# Fitting a nanobody to a bacterial JAB domain protein

A surface that mixes oily side chains with charges and exposed backbone sets a binder two tasks. It has to shield the nonpolar patches from water while leaving the polar groups with either solvent or a partner. Our target, a bacterial JAB domain-containing protein, presents such a surface across its helices, strands and loops.

Target sequence: MSHWPEHILDEVGRHLEAAYPFEGCGVILRAEGSGALRIRPLRNAADNPRVAYAFAPEEWLAVCMDADVRSERVVCVFHSHVDAPATFSREDLLRAAPEGHPLLPDVSYLIGSVHRGCVHYVSEYEWLEGNFVLRTG

Starting nanobody: QGQLVESGGGLVQPGGSLRLSCADAGDLFRLAIMAWYRQAPGKERELVARISPLGSADYADFVKGRFTISRDNAKSTLYLQMNSLKPEDTAMYYCARFIFLSPDNSYWGQGTRVTVSA

Structure prediction before any mutation:
């Protein structure tokens, strides 16, 4: 079970469903002071968006700059797997942690399994002691 | 596009200092997470330090405050100030550029050698 509030998961789910049959993606941000959460959907810039996701570099920088101005941190990257299980793939691992070092060490990865346009379930992975592990709590 | 050229390596006595530089000839520097890695003979390559496009830095535990990573986005140049050098810091030092979740996500320099010996 995810630890995110239901309204956050619902909003993520709507974005991921709207992207079908492409992988949807975006981030969850947390305000430093209040702890308030918000979602920022991102365009999937992958060459083959049915089976992969990617961010355009300029859009990612804009996310980081906006978060800094707003005193927010990116706390989760979300994306969907289209008609496939929400398991953290080897490709997901290599891109999140090249050379075994996560590029965003305090960020979790939330994956939605979208089957025939509907979110069936989500899985969340976090970096713990050298590996991405499924978050159970 | 993009070549990473490291410089500033050399021979230094224990306790000494060196400043490494990495110039990026491409146009992706300001968008990138920049990093220094090192590889000693017979060992695996290991992360030394990283710095985000906005300047937030992260260090390997063995650094223990001895090294400082910094970047100058206007000059597209990455730096590593290395103080209190020890013989175990002897290695080839590599500059690396990573673009988070981009199709063109990593690039590496050819390295600069650092030797710490009495």
């Amino acid at each position: 079970m995810s630890h995110w509030p239901e309204h956050i998961l619902d909003e993520v789910g709507r974005h991921l469903e709207a992207a079908y049959p492409f992988e949807g993606c975006g981030v969850i941000l947390r305000a430093e002071g209040s702890g308030a959460l918000r979602i920022r959907p991102l365009r999937n810039a992958a060459d083959n968006p049915r089976v992969a996701y990617a961010f355009a570099p300029e859009e990612w920088l804009a996310v980081c700059m906006d978060a800094d101005v707003r005193s927010e941190r990116v706390v989760c990257v979300f994306h969907s797997h289209v008609d496939a299980p929400a398991t953290f793939s080897r490709e997901d691992l290599l891109r999140a942690a090249p050379e075994g070092h996560p590029l965003l060490p305090d960020v979790s990865y939330l994956i939605g399994s979208v089957h025939r346009g509907c979110v069936h379930y989500v899985s969340e992975y976090e970096w713990l002691e050298g590996n991405f592990v499924l978050r159970t709590g | 596009q993009g070549q990473l050229v490291e410089s500033g390596g050399g021979l230094v006595q224990p306790g000494g200092s060196l400043r490494l530089s990495c110039a990026d000839a491409g146009d992706l520097f300001r968008l990138a997470i920049m990093a220094w890695y090192r590889q000693a003979p017979g060992k695996e390559r290991e992360l030394v330090a990283r710095i985000s496009p906005l300047g937030s830095a992260d260090y390997a535990d063995f650094v223990k405050g001895r090294f400082t990573i910094s970047r100058d986005n206007a000059k597209s140049t990455l730096y590593l100030q290395m103080n209190s050098l020890k013989p175990e810091d002897t290695a080839m030092y590599y500059c690396a550029r990573f673009i988070f979740l981009s199709p063109d996500n990593s690039y590496w320099g050819q390295g600069t050698r650092v030797t710490v010996s009495a």

All structures and binding effects described here are computed rather than measured. Each mutant is built on the running best, initially the starting nanobody, and compared with it.

## F98I

Replacing Phe98 in the binder's CDR3 loop with isoleucine decreases predicted affinity. The phenylalanine rests against the target's Pro98 and Leu103, whereas isoleucine reaches only Leu103. A salt bridge between binder Arg45 and target Glu99 also disappears. The shorter, branched side chain probably covers this target loop less well than a flat ring, and Phe98 stays.

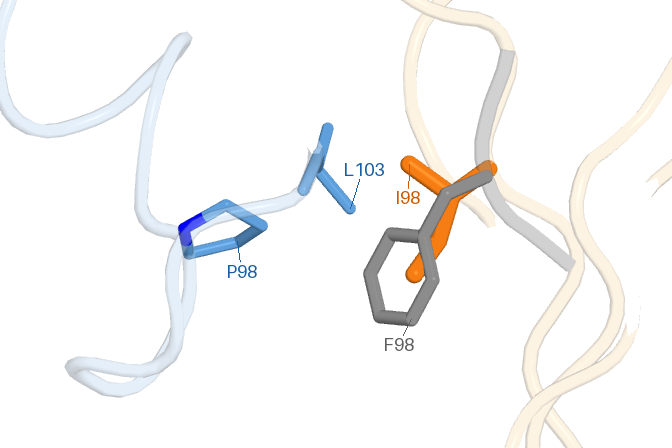
F98I beside target Pro98 and Leu103, with the old side chain in gray, the new one in orange and target residues in blue. Dashes in these pictures mark polar contacts in a single prediction; the text goes by what most predictions agree on, which may be fewer bonds.

## L54M

In CDR2, changing Leu54 to methionine leaves computed binding about the same. Leucine touches Cys64 and Met65 on a target helix, while the more flexible methionine touches Met65 and Asp68. This looks like an even trade along the helix, so the running best keeps leucine.

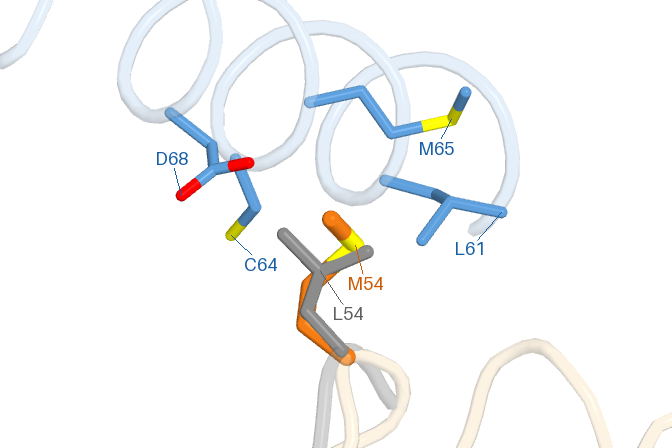
L54M with target Leu61, Cys64, Met65 and Asp68.

## F100D

With aspartate in place of CDR3's Phe100, the mutant scores far below the running best. The original ring sits in a hydrophobic pocket formed by target Phe55, Trp60, Val77, Leu103, Leu104 and Tyr109. Aspartate cannot be placed reliably, so its contacts are unknown. A likely explanation is that it leaves much of the pocket empty and brings a charge that is costly to remove from water.

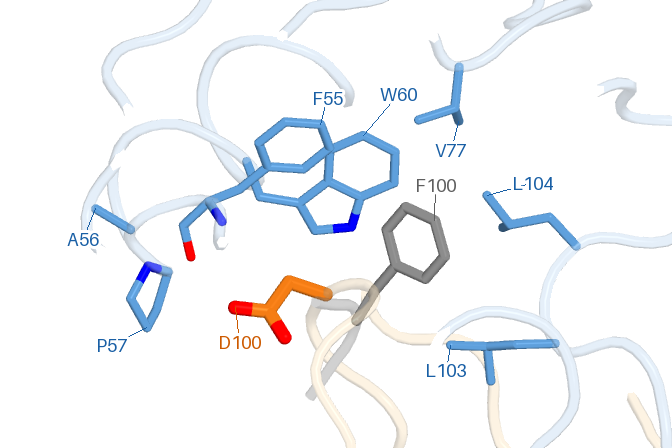
F100D among target residues including Phe55, Trp60, Val77, Leu103 and Leu104.

## L101F

Computed binding goes down when Leu101 in CDR3 becomes phenylalanine. Leucine lies against target Tyr53, Phe55 and Arg95, and its backbone forms hydrogen bonds with Phe55 and Arg95. The new ring keeps the Tyr53 and Phe55 interactions but loses Arg95.

It also reaches target Val77 and Tyr109, exactly the residues that binder Phe100 now gives up. The neighbouring rings may be competing for space in this mutant, and Leu101 is retained.

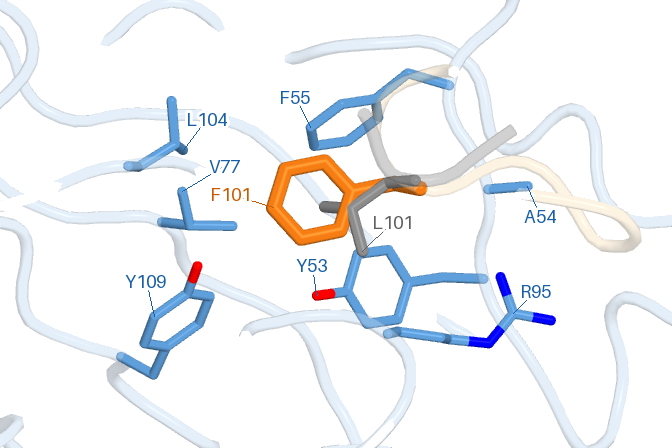
L101F with target Tyr53, Phe55, Val77, Arg95 and Tyr109.

## S102T

Threonine at CDR3 position 102 scores below the original serine. Serine only grazes target Phe55, Pro57 and Arg95. Threonine, with its extra methyl group, settles against Pro57, but binder Leu31 loses its contact with target Glu58. The local gain may be too small to offset that loss, and the change is dropped.

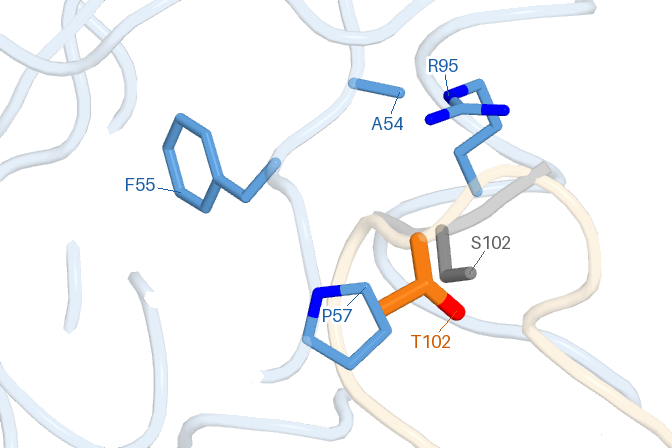
S102T near target Ala54, Phe55, Pro57 and Arg95.

## F100L

Changing binder Phe100 to leucine sharply decreases predicted affinity. Leucine still meets target Trp60, Leu103 and Leu104, but no longer Phe55, Val77 or Tyr109. Elsewhere, binder Arg45 loses its salt bridge to target Glu99, and binder Leu101 loses its backbone hydrogen bond to target Arg95.

Taken with the aspartate mutant, this suggests that being nonpolar is not enough here. The pocket seems to need the size and flat shape of an aromatic ring, so Phe100 remains.

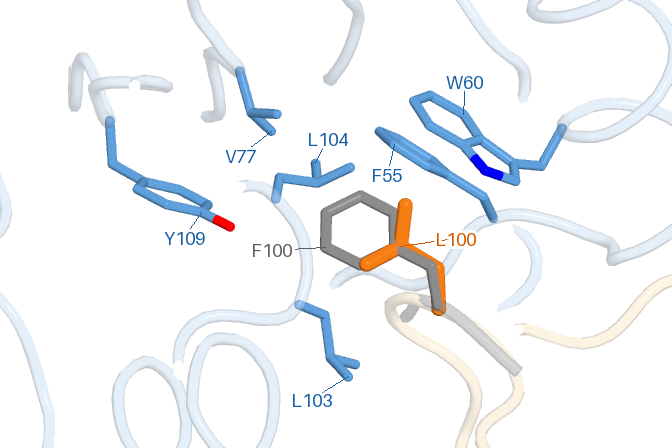
F100L with target Phe55, Trp60, Val77, Leu103, Leu104 and Tyr109.

## S102W

Putting tryptophan in place of binder Ser102 increases predicted affinity. Where serine makes only glancing contact, the broad indole ring lies along target Ala54, Phe55, Ala56 and Pro57. Alanine and proline offer compact nonpolar surfaces that a large, flat side chain can cover.

That coverage apparently outweighs the contacts lost between binder Phe100 and target Tyr109, and between binder Pro103 and target Ala54. The S102W mutant becomes the running best.

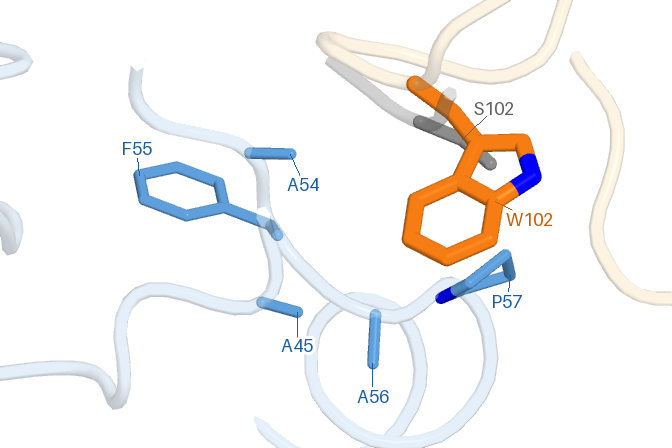
S102W alongside target Ala45, Ala54, Phe55, Ala56 and Pro57.

## L101F alongside Trp102

With Trp102 now next door, changing binder Leu101 to phenylalanine again scores below the running best. This time the ring preserves leucine's contacts with target Tyr53, Phe55 and Arg95, along with the backbone hydrogen bond to Phe55, and adds Ala96 and Tyr109. The contacts do not explain the decline, a reminder that touching more residues need not mean fitting better. Leucine stays.

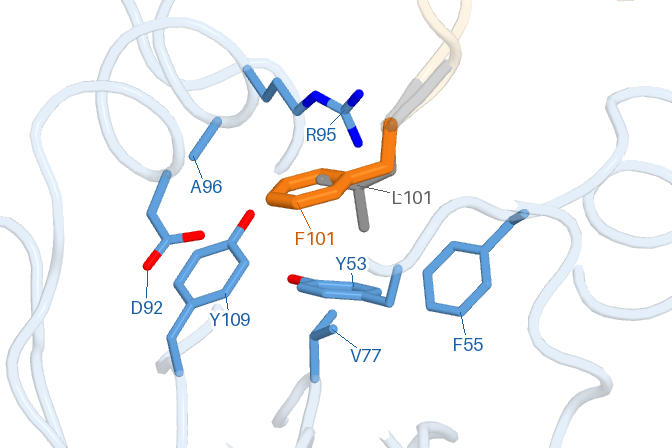
L101F with target Tyr53, Phe55, Arg95, Ala96 and Tyr109.

## I99L

Computed binding goes up when CDR3's Ile99 becomes leucine. Both isomers contact target Pro57, and the only gain is elsewhere, between binder Arg50 and target Leu103. Leucine branches one carbon farther from the backbone, which might let the loop settle more comfortably, though the contacts cannot establish that. I99L joins S102W in the running best.

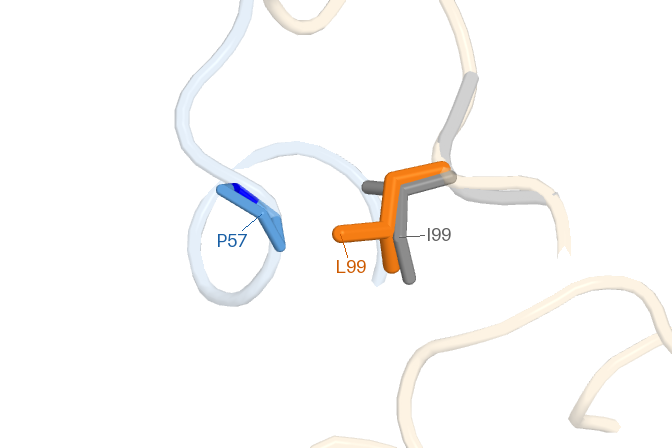
I99L next to target Pro57.

## L101V

Shortening binder Leu101 to valine sends computed binding steeply down. Valine keeps the contact and backbone hydrogen bond with target Phe55, and makes a backbone hydrogen bond to Arg95. Its packing, however, shifts from target Tyr53 and Arg95 to Pro57 and Trp60.

The neighbours shift too. Binder Leu99 loses target Pro57 and binder Trp102 loses target Phe55 and Ala56, although binder Phe100 gains Arg95. Since both smaller valine and larger phenylalanine fare worse, leucine's particular length and shape probably suit this position, and it is kept.

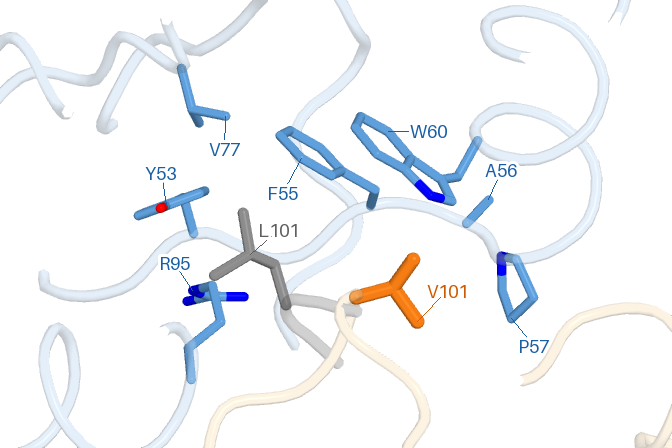
L101V among target Tyr53, Phe55, Pro57, Trp60 and Arg95.

## L99W

A tryptophan replacing binder Leu99 scores below the running best. Either side chain contacts just Pro57 on the target, so the much larger ring finds no new partner. The contacts show no clear cause for the drop, though the extra bulk may be awkward to accommodate. Leu99 is carried forward.

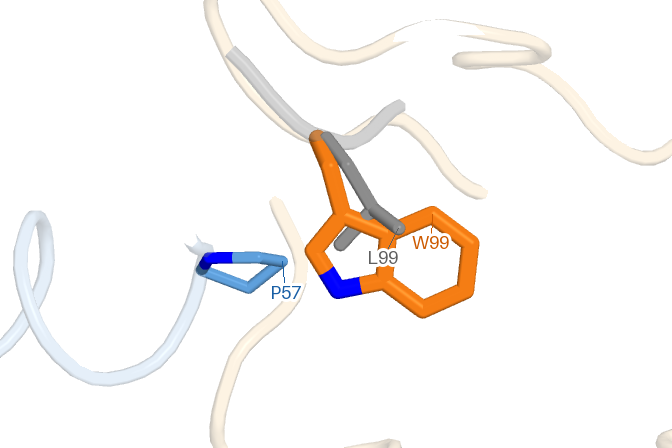
L99W beside target Pro57.

## W102T

Predicted affinity decreases when binder Trp102 becomes threonine. The smaller residue holds on to target Pro57 but gives up Ala54, Phe55 and Ala56. Binder Pro103 regains its contact with target Ala54, evidently without making up the difference. This supports the idea that broad coverage matters here, and tryptophan stays.

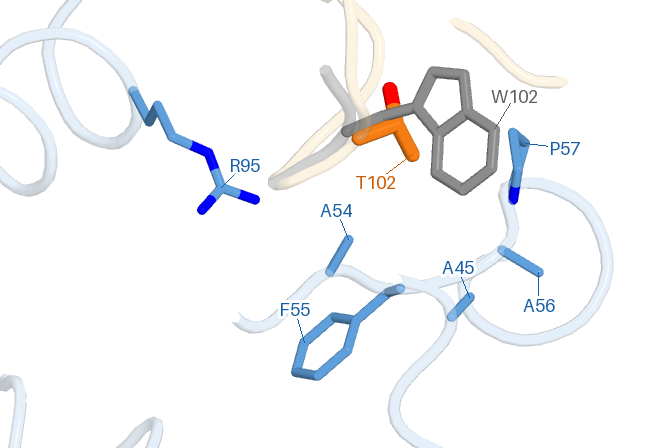
W102T with target Ala54, Phe55, Ala56 and Pro57.

## N105K

Swapping CDR3's Asn105 for lysine leaves predicted affinity essentially unchanged. Asparagine only brushes target Leu94 and Arg95, and lysine finds no lasting partner.

Elsewhere, binder Phe98 picks up target Glu99, while binder Leu101 gains contact with target Ala54 and a backbone hydrogen bond with Arg95. Binder Tyr37, Arg50 and Leu99 lose target Glu99, Leu103 and Pro57, respectively. These shifts may roughly cancel, and the change is not kept.

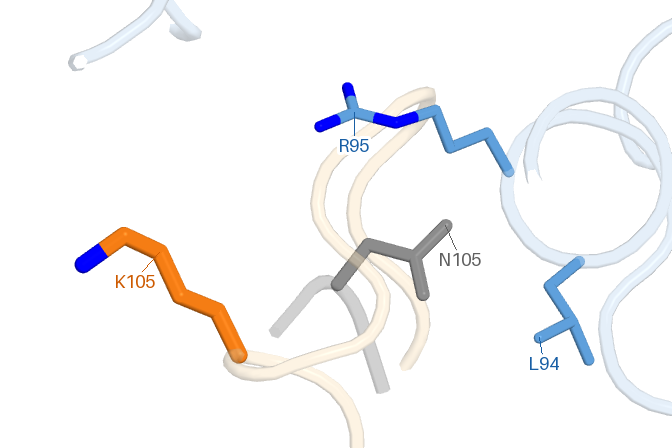
N105K near target Leu94 and Arg95.

## P103Q

With glutamine instead of Pro103 in CDR3, the mutant scores about level with the running best. Proline skims target Ala54 and Arg95. Glutamine reaches target Ala46, and binder Asn105 comes to rest against target Arg95. Such contacts at the rim of the interface seem to add little, so proline remains.

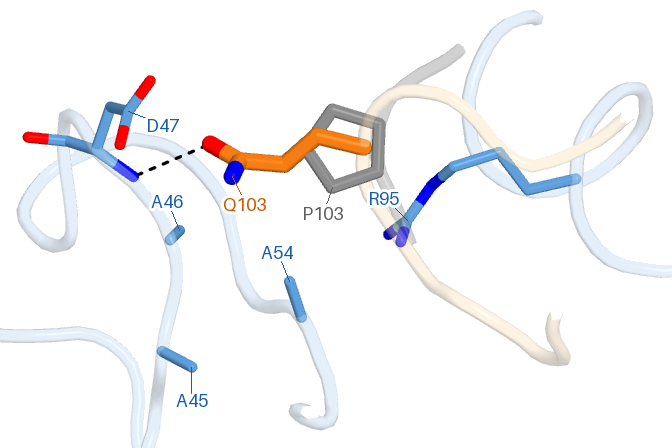
P103Q with target Ala45, Ala46, Asp47, Ala54 and Arg95.

## P53L

Changing Pro53 in CDR2 to leucine increases predicted affinity. Both residues touch Leu61 on the target helix, and binder Arg50 loses its contact with target Leu103, so the contacts alone do not account for the gain. Leucine may fit more closely against target Leu61, or removing proline's rigid ring may let CDR2 relax. This mutant becomes the running best.

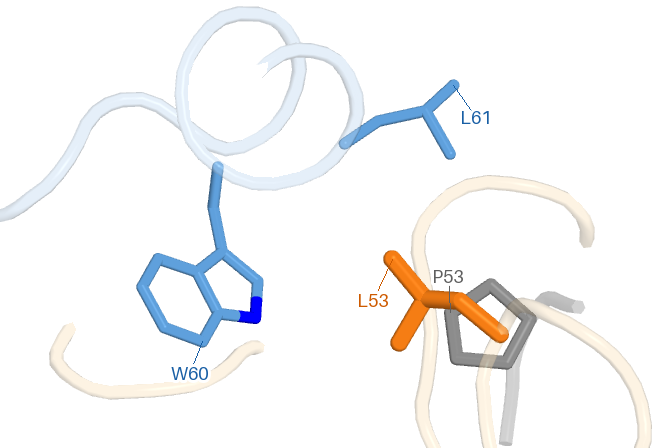
P53L beside target Trp60 and Leu61.

## P53L, I99L and S102W together

The best design overall carries P53L, I99L and S102W. It scores far above the starting nanobody, and its interface is predicted with confidence.

Final nanobody: QGQLVESGGGLVQPGGSLRLSCADAGDLFRLAIMAWYRQAPGKERELVARISLLGSADYADFVKGRFTISRDNAKSTLYLQMNSLKPEDTAMYYCARFLFLWPDNSYWGQGTRVTVSA

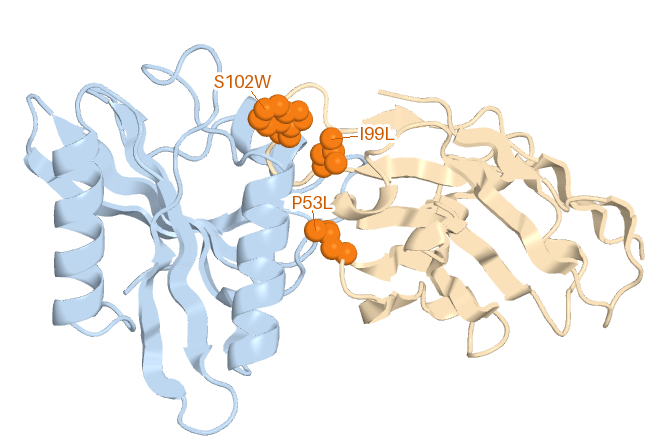
The final complex, with the target in pale blue, the binder in pale orange and the side chains changed by P53L, I99L and S102W as orange spheres.

## What this target wants from a binder

The predictions favor an interface centred on a closely fitted, hydrophobic stretch of CDR3. Binder Phe100 fills the pocket around target Phe55, Trp60 and Leu104. Binder Leu101 lies against target Tyr53 and Arg95 while pairing its backbone with that of Phe55. On either side, the binder does best with aromatic residues: phenylalanine at 98 over target Pro98 and Leu103, and tryptophan at 102 along target Ala54 to Pro57.

Leucine is the preferred residue among those tried at binder position 99, facing target Pro57, and at 53, facing target Leu61. Binder positions 54, 103 and 105 each tolerate the alternative tested, with no clear predicted benefit.

Above all, the predictions argue against aspartate or leucine at binder position 100 and valine at 101. They also disfavor isoleucine at 98 and threonine at 102. Larger residues are no general remedy, since tryptophan at 99 and phenylalanine at 101 both lower computed binding. Added bulk appears to pay only where the target offers a matching surface to cover.